Engineer: The target is a TfoX/Sxy family protein from Alphaproteobacteria.

Target sequence: MAITQNDIDMVLELFDPLAPIKYRKMMGGLTIYAANVTFAIHDPDNGIYLKSDDQTHQFFEDEDLYKFEFEKKDGSVATMNYYPMPERCYDDPEELEVWARRSLDVALRAKAKKKPKKKKP

Starting binder: NVLEMLADLGPEFIIFNKKVGFLLKKVLKKSKSVKEVKRYVREIGKEFGVSDADVEDLLRTISEVEEEANQ

Structure prediction before any mutation:
């Protein structure tokens, strides 16, 4: 499936509590930004995934969710630090804000770790 | 810098398209300029049958990241 305008409108509406929201189209999906960091994606086939880290994995695991998986060339399975957004977030704005801000904090922590002495030219 | 900012999107590239995303991650580590990255994006898109629309969207995103980095 390809990304539709309805998909974009849904993303902007759902994440409005974190506005201003930006999105970028990438390879048929959307990367979603707040505060100049990407914290979520929308995949047209699988829906919204939220970024995670060591501090947040357990919250998703408690919901019986699991990380995005892919198969490596040697046949083993690897994961990415993205989990499906809990389904109730689509219909519960208070839950959505809690989960989305948690993942925004993940993205902000990741940005802080990757800027140790870098300066723009 | 711009190339490091693009490399941070490596996981997202792989999630959206595993084969192409993996190649793009390698390209981002090897490339010396944004122009070089864009050339590889077009070449990989042709080789792996990525739609022209998806290629143009990715090229646009790369340009936007470049603009933000140069502010």

Analyst: All structures and binding effects here are model predictions, not experimental findings.

Engineer: The first trial is P11->A + E12->R in the binder's helix 1. P11 grazes target M80, while E12 rests on target T31 and Y82, hydrogen-bonding to the tyrosine. Is predicted binding increased, decreased or unchanged?

Analyst: Decreased. The model cannot place this variant with confidence. Reversing the charge at 12 may disrupt that polar contact, though the swaps can't be separated.

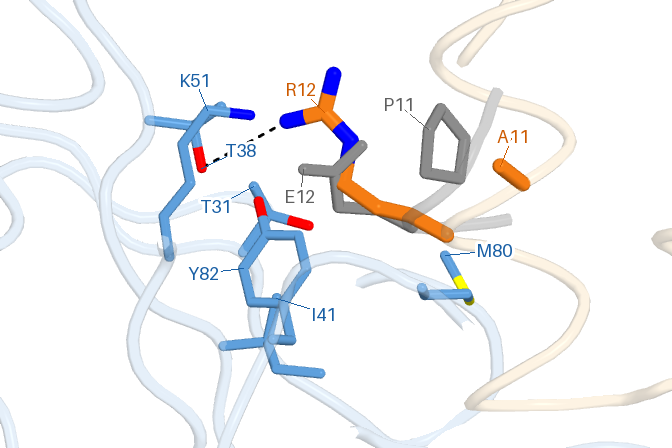
P11->A + E12->R near target T31, M80 and Y82, with old side chains gray, new ones orange and target residues blue. These views use one predicted model apiece and draw its polar contacts as dashes; a bond that most other predictions lack is treated as absent in the text.

Engineer: Next is L9->K + P11->R. L9 lies against target M26, and P11 brushes target M80. Is the modelled binding weaker or stronger than the starting design's?

Analyst: Weaker, most likely, with no reliable pose. Both swaps put a charge beside a methionine, which probably prefers nonpolar company.

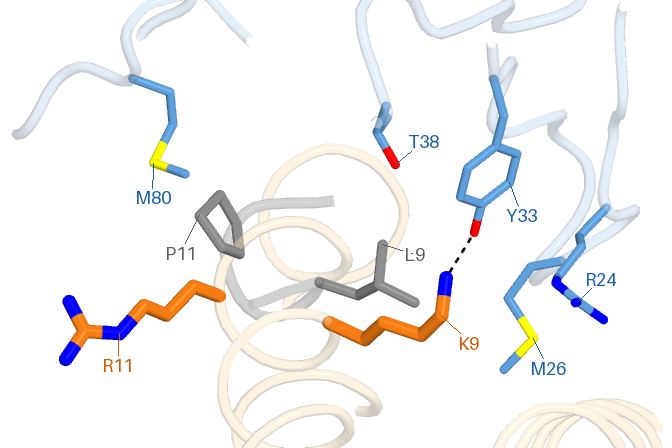
L9->K + P11->R near target M26 and M80.

Engineer: L9->V + E12->D shortens the residues touching target M26, T31 and Y82. What is the net predicted effect?

Analyst: Essentially none, so the starting design stays. V9 only skims target M26 and Y33, while D12 still hydrogen-bonds to target Y82. Keeping a nonpolar residue and an acid seems to be enough.

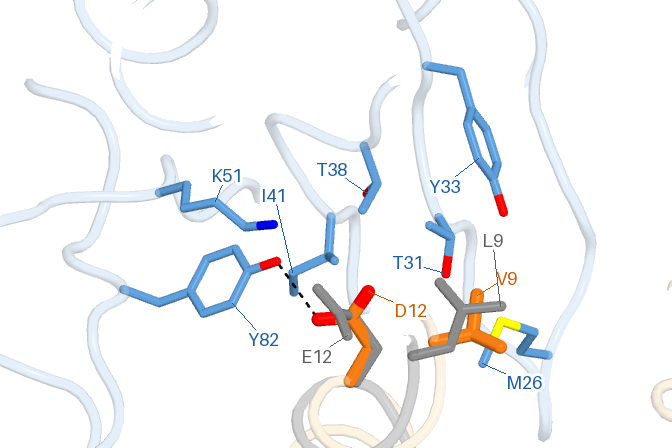
L9->V + E12->D near target M26, Y33 and Y82.

Engineer: In I14->S + I15->T, I14 touches target F70 and M80, and I15 sits among target I41, F68, M80 and Y82. Is the variant expected to bind more tightly?

Analyst: No, more weakly, and its placement is uncertain. Small polar side chains probably cover this hydrophobic patch poorly.

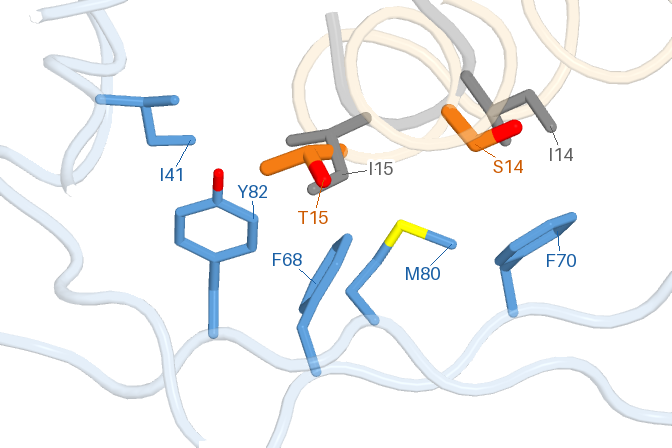
I14->S + I15->T near target I41, F68, F70, M80 and Y82.

Engineer: D8 forms a salt bridge with target K114, and L58 in helix 4 contacts target M27. With D8->I + L58->K, do we lose predicted affinity?

Analyst: Yes, it falls sharply, and no dependable pose emerges. Losing the charge pair could be responsible, as could putting lysine in a hydrophobic spot.

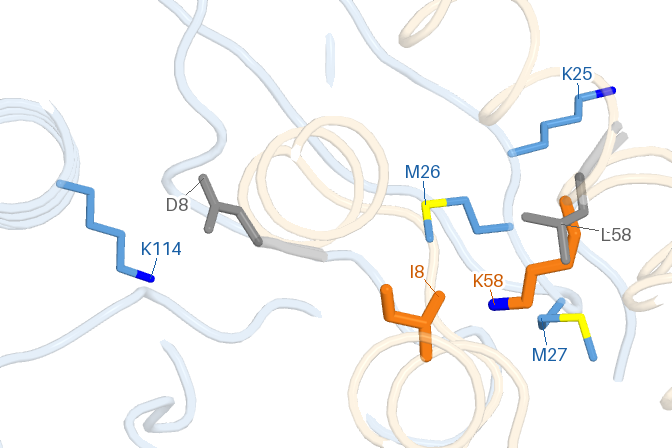
D8->I + L58->K near target M27 and K114, overlaid on the earlier design's pose.

Engineer: E12->V + E68->V replaces the acid bonded to target Y82 and the one paired with target K22 and R24. How would you classify the predicted effect?

Analyst: As decreased binding, without a trustworthy pose. Valine can form neither side-chain hydrogen bonds nor salt bridges, so either site may suffer.

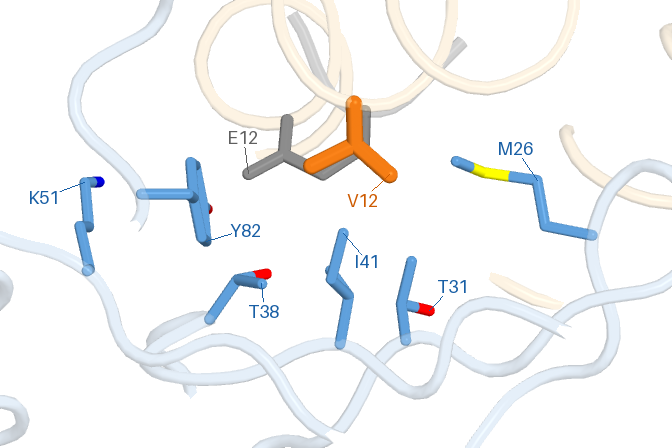
E12->V near target T31, K51 and Y82.

Engineer: N1->Y + Q71->T changes the binder's ends, which brush target K118 and K120. Weaker or stronger in the model?

Analyst: Probably neither, and the starting design stays. Neither new residue makes a lasting target contact, so the ends seem to matter little.

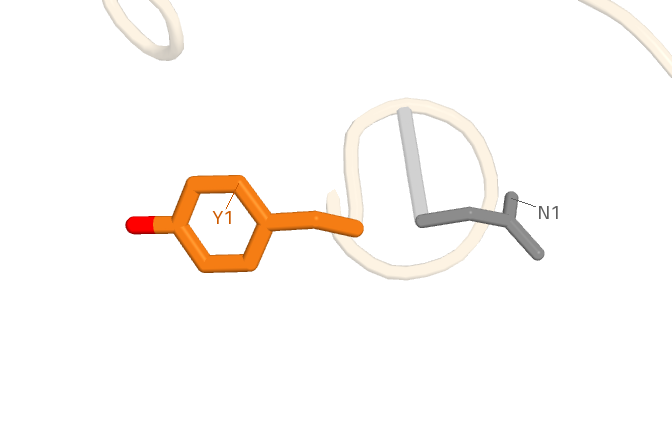
N1->Y, with no target residue close enough to be drawn.

Engineer: For L58->A + V65->W, L58 leans on target M27 and V65 is just within reach of target R24. What is the net computed effect?

Analyst: A loss in binding, with the pose unresolved. Both trials replacing L58 fare poorly, suggesting its nonpolar bulk matters, but tryptophan may also crowd the interface.

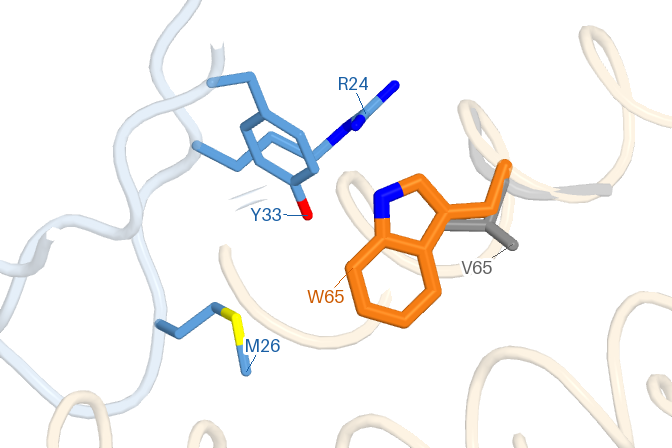
V65->W near target R24, M26 and Y33, overlaid on the earlier design's pose.

Engineer: Now N17->S + E68->D. N17, in the loop after helix 1, touches target M27, and E68 pairs with target K22 and R24. Is predicted binding tighter?

Analyst: Yes, much tighter, making this the best design so far. S17 has no persistent target contact, and D68 keeps only the bridge to R24. Binder E12, however, gains a salt bridge to target K51 and contact with target T38, while binder F13 reaches target M27. The binder may be seated better, though neither swap can be credited alone.

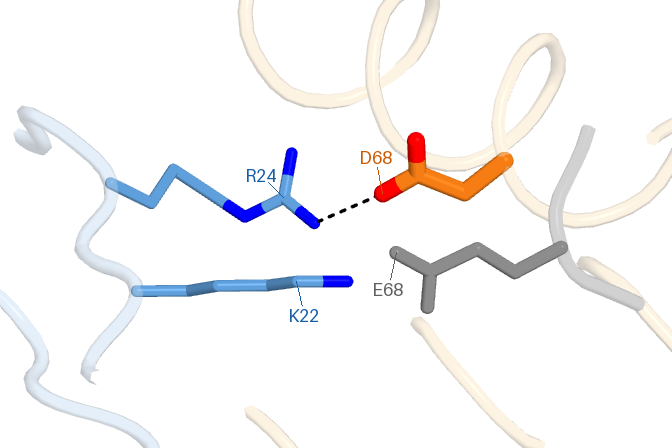
E68->D near target K22 and R24.

Engineer: On that design comes K18->N + E64->W. K18 in helix 2 lies on target F70 and hydrogen-bonds to target E71's backbone, while E64 pairs with target R24. Do we lose affinity in the model?

Analyst: Yes, it falls. N18 keeps the hydrogen bond but loses F70, and W64 rests on R24 without a charge pair. Binder E12 also loses target T38 and K51. Lysine's long stem and both salt bridges plausibly contribute.

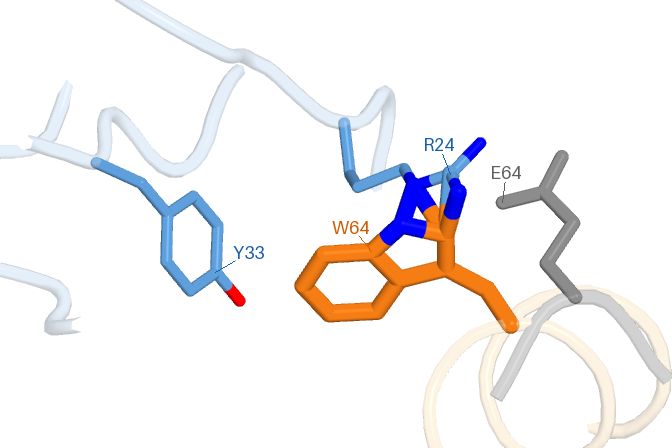
E64->W near target R24 and Y33.

Engineer: In V20->W + D57->Y, both old residues touch target M27, and D57 also hydrogen-bonds to its backbone. Does predicted binding increase, decrease or stay unchanged?

Analyst: It decreases greatly, and the model finds no convincing placement. Two large rings may be too much for the space around that methionine.

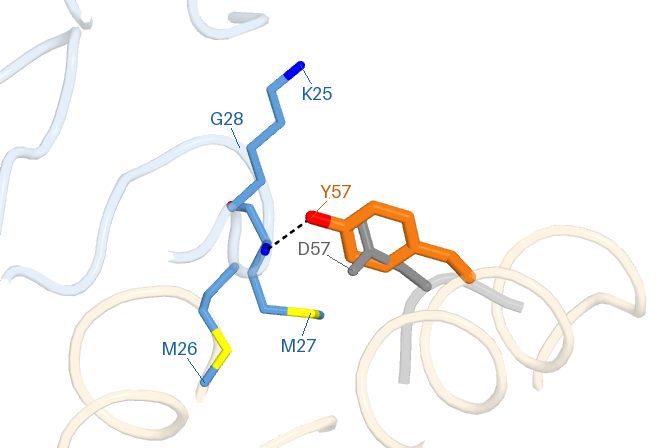
D57->Y near target K25, M26, M27 and G28.

Engineer: Next is L9->M + T61->V. L9 contacts target M26, and T61 now only grazes target R24, K25 and M26. Is expected binding weaker or stronger?

Analyst: Much stronger, most likely, and this becomes the best design so far. M9 and V61 both press against M26. Methionine is flexible and valine trades threonine's hydroxyl for a methyl, so together they probably give M26 a snugger nonpolar surround.

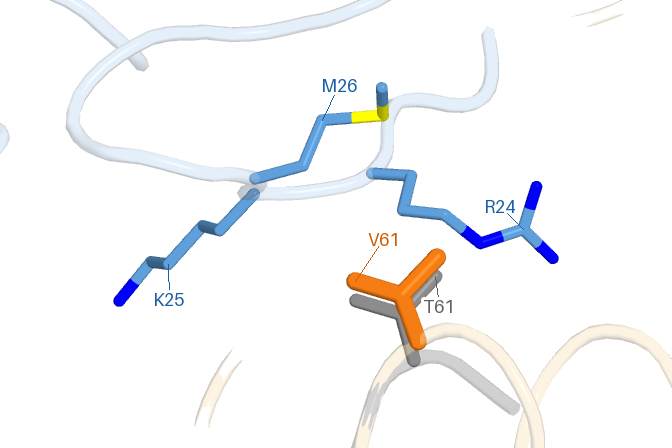
T61->V near target R24, K25 and M26.

Engineer: Then F16->L + S17->H. F16 spans target M26, M27, G29, L30, T31 and I41, and S17 at this stage touches target M27. What is the net predicted effect?

Analyst: A gain in binding, so both swaps join the best design so far. L16 contacts target M26, I41 and D43, H17 lies on M27, and binder E12 now reaches I41. Leucine touches fewer residues but may let helix 1 settle better, or the histidine may supply the gain.

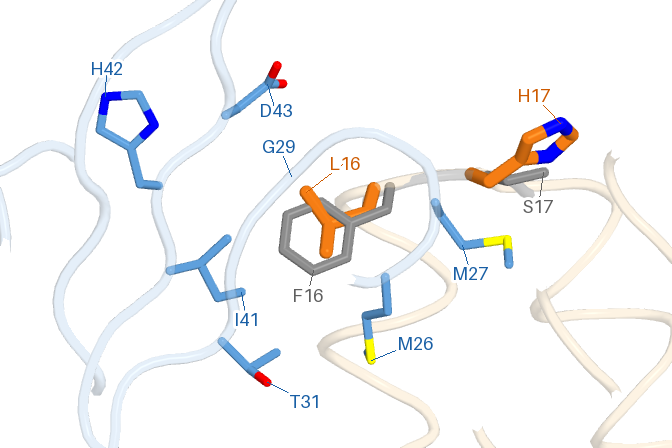
F16->L + S17->H near target M26, M27, I41 and D43.

Engineer: With M9->L + I14->K, M9 sits on target M26, and I14 on target F70 and M80. Does the model favor tighter binding?

Analyst: No, weaker. L9 only brushes M26 and nearby target residues, while K14 leaves F70 and scarcely reaches M80. Looser hydrophobic packing at both sites is the likely cause.

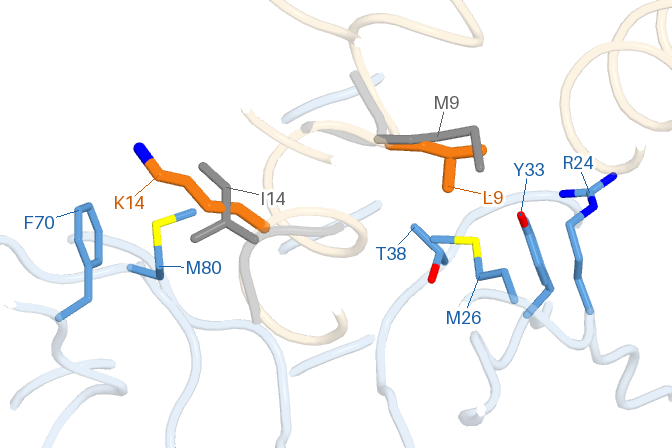
M9->L + I14->K near target M26, F70 and M80.

Engineer: H17 touches target M27, and F22 in helix 2 touches target F70 and K73. Does H17->M + F22->K cost predicted affinity?

Analyst: Yes, a great deal, and the pose becomes unreliable. Position 17 has accepted several side chains, so I suspect K22 on the binder, which removes a ring from F70 and brings positive charge near K73.

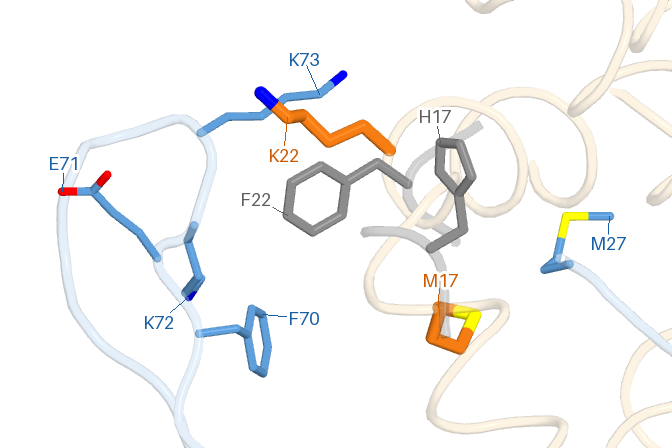
H17->M + F22->K near target M27, F70 and K73, overlaid on the earlier design's pose.

Engineer: Consider E12->K + L16->V. E12 bonds to target K51 and Y82 and touches target T31, T38 and I41. L16 contacts target M26, I41 and D43. How do you classify the predicted change?

Analyst: A large decrease, with no credible pose. Lysine would probably repel K51, consistent with the setback in every trial removing this acid. Valine may also be too short at 16.

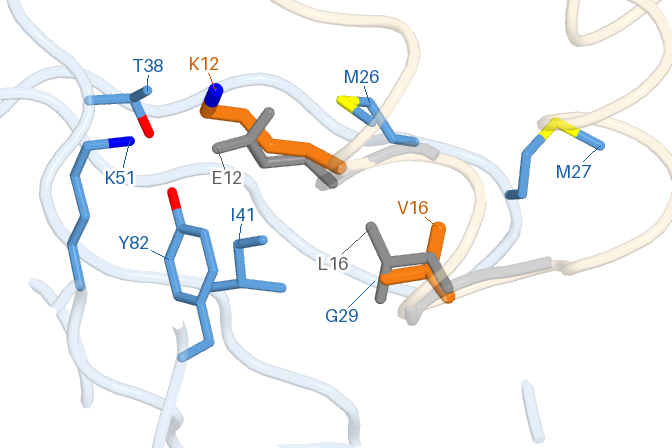
E12->K + L16->V near target M26, I41, K51 and Y82.

Engineer: In D8->E + D54->M, D8 pairs with target K114 and D54 hardly reaches target M27. Is modelled binding weaker or stronger?

Analyst: Roughly equal, so neither swap is kept. E8 preserves the salt bridge, suggesting either acid serves. M54 settles against M27, and the contacts don't explain why that brings no gain.

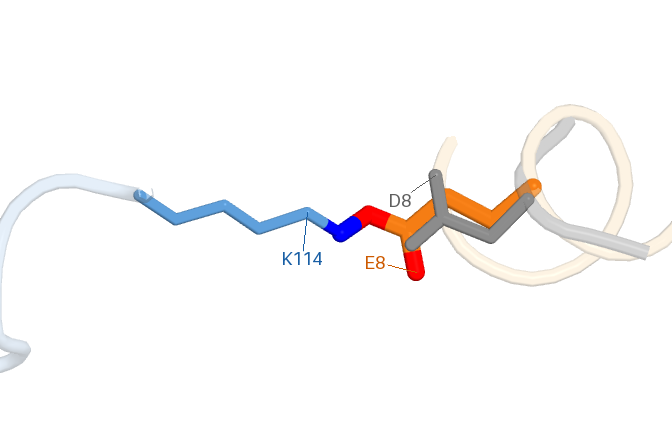
D8->E near target K114.

Engineer: For M9->S + K18->L, M9 covers target M26, while K18 lies on target F70 and bonds to target E71's backbone. What is the net predicted effect?

Analyst: A large loss, with no secure placement. Serine is probably too small and polar to cover M26, and leucine cannot make lysine's side-chain hydrogen bond.

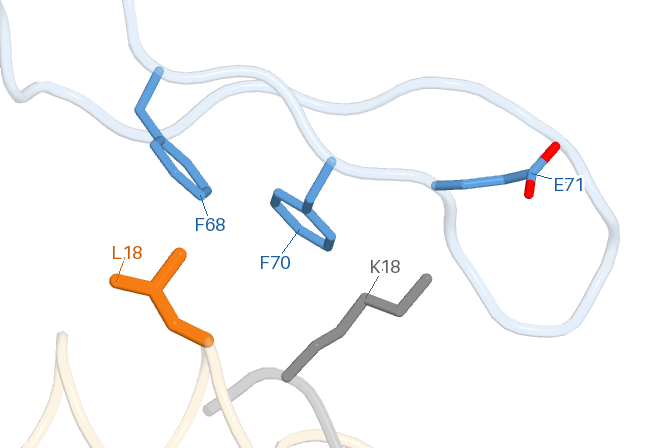
K18->L near target F68, F70 and E71, overlaid on the earlier design's pose.

Engineer: Which design is best overall?

Analyst: The one from the F16->L + S17->H trial. Relative to the start it carries L9->M + F16->L + N17->H + T61->V + E68->D, and it is predicted to bind far better, with a confidently modelled interface.

Final binder: NVLEMLADMGPEFIILHKKVGFLLKKVLKKSKSVKEVKRYVREIGKEFGVSDADVEDLLRVISEVEEDANQ

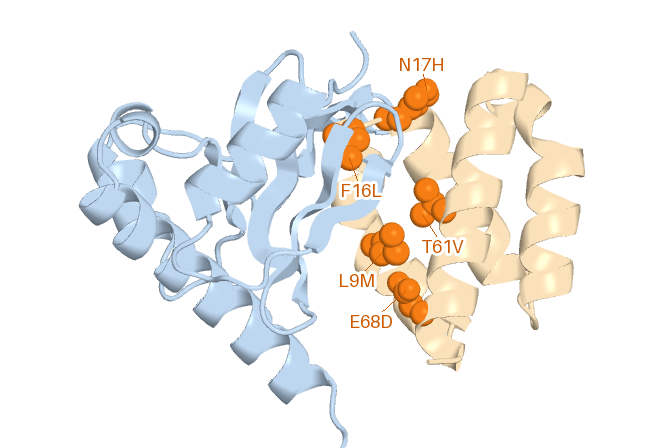
The whole final complex, with the target pale blue, the binder pale orange and side chains that differ from the start as orange spheres.

Engineer: What does this target want from a binder?

Analyst: The predictions favor close, mostly nonpolar packing around target M26 and M27, from binder M9, F13, L16, H17, V20 and V61, with leucine retained at 58. They also favor binder I14, I15 and F22 over the hydrophobic patch that includes target F68, F70 and M80.

Among polar contacts, they favor an acid at binder 12 for target K51 and Y82, another at 8 for target K114, and acids at 64 and 68 for target R24. Binder K18 and D57 supply hydrogen bonds to the target's backbone.

Since the swaps come in pairs, individual preferences are inferences. The predictions argue against removing the acid at 12, putting charged or small polar residues on the hydrophobic patches, and crowding target M27 with large rings.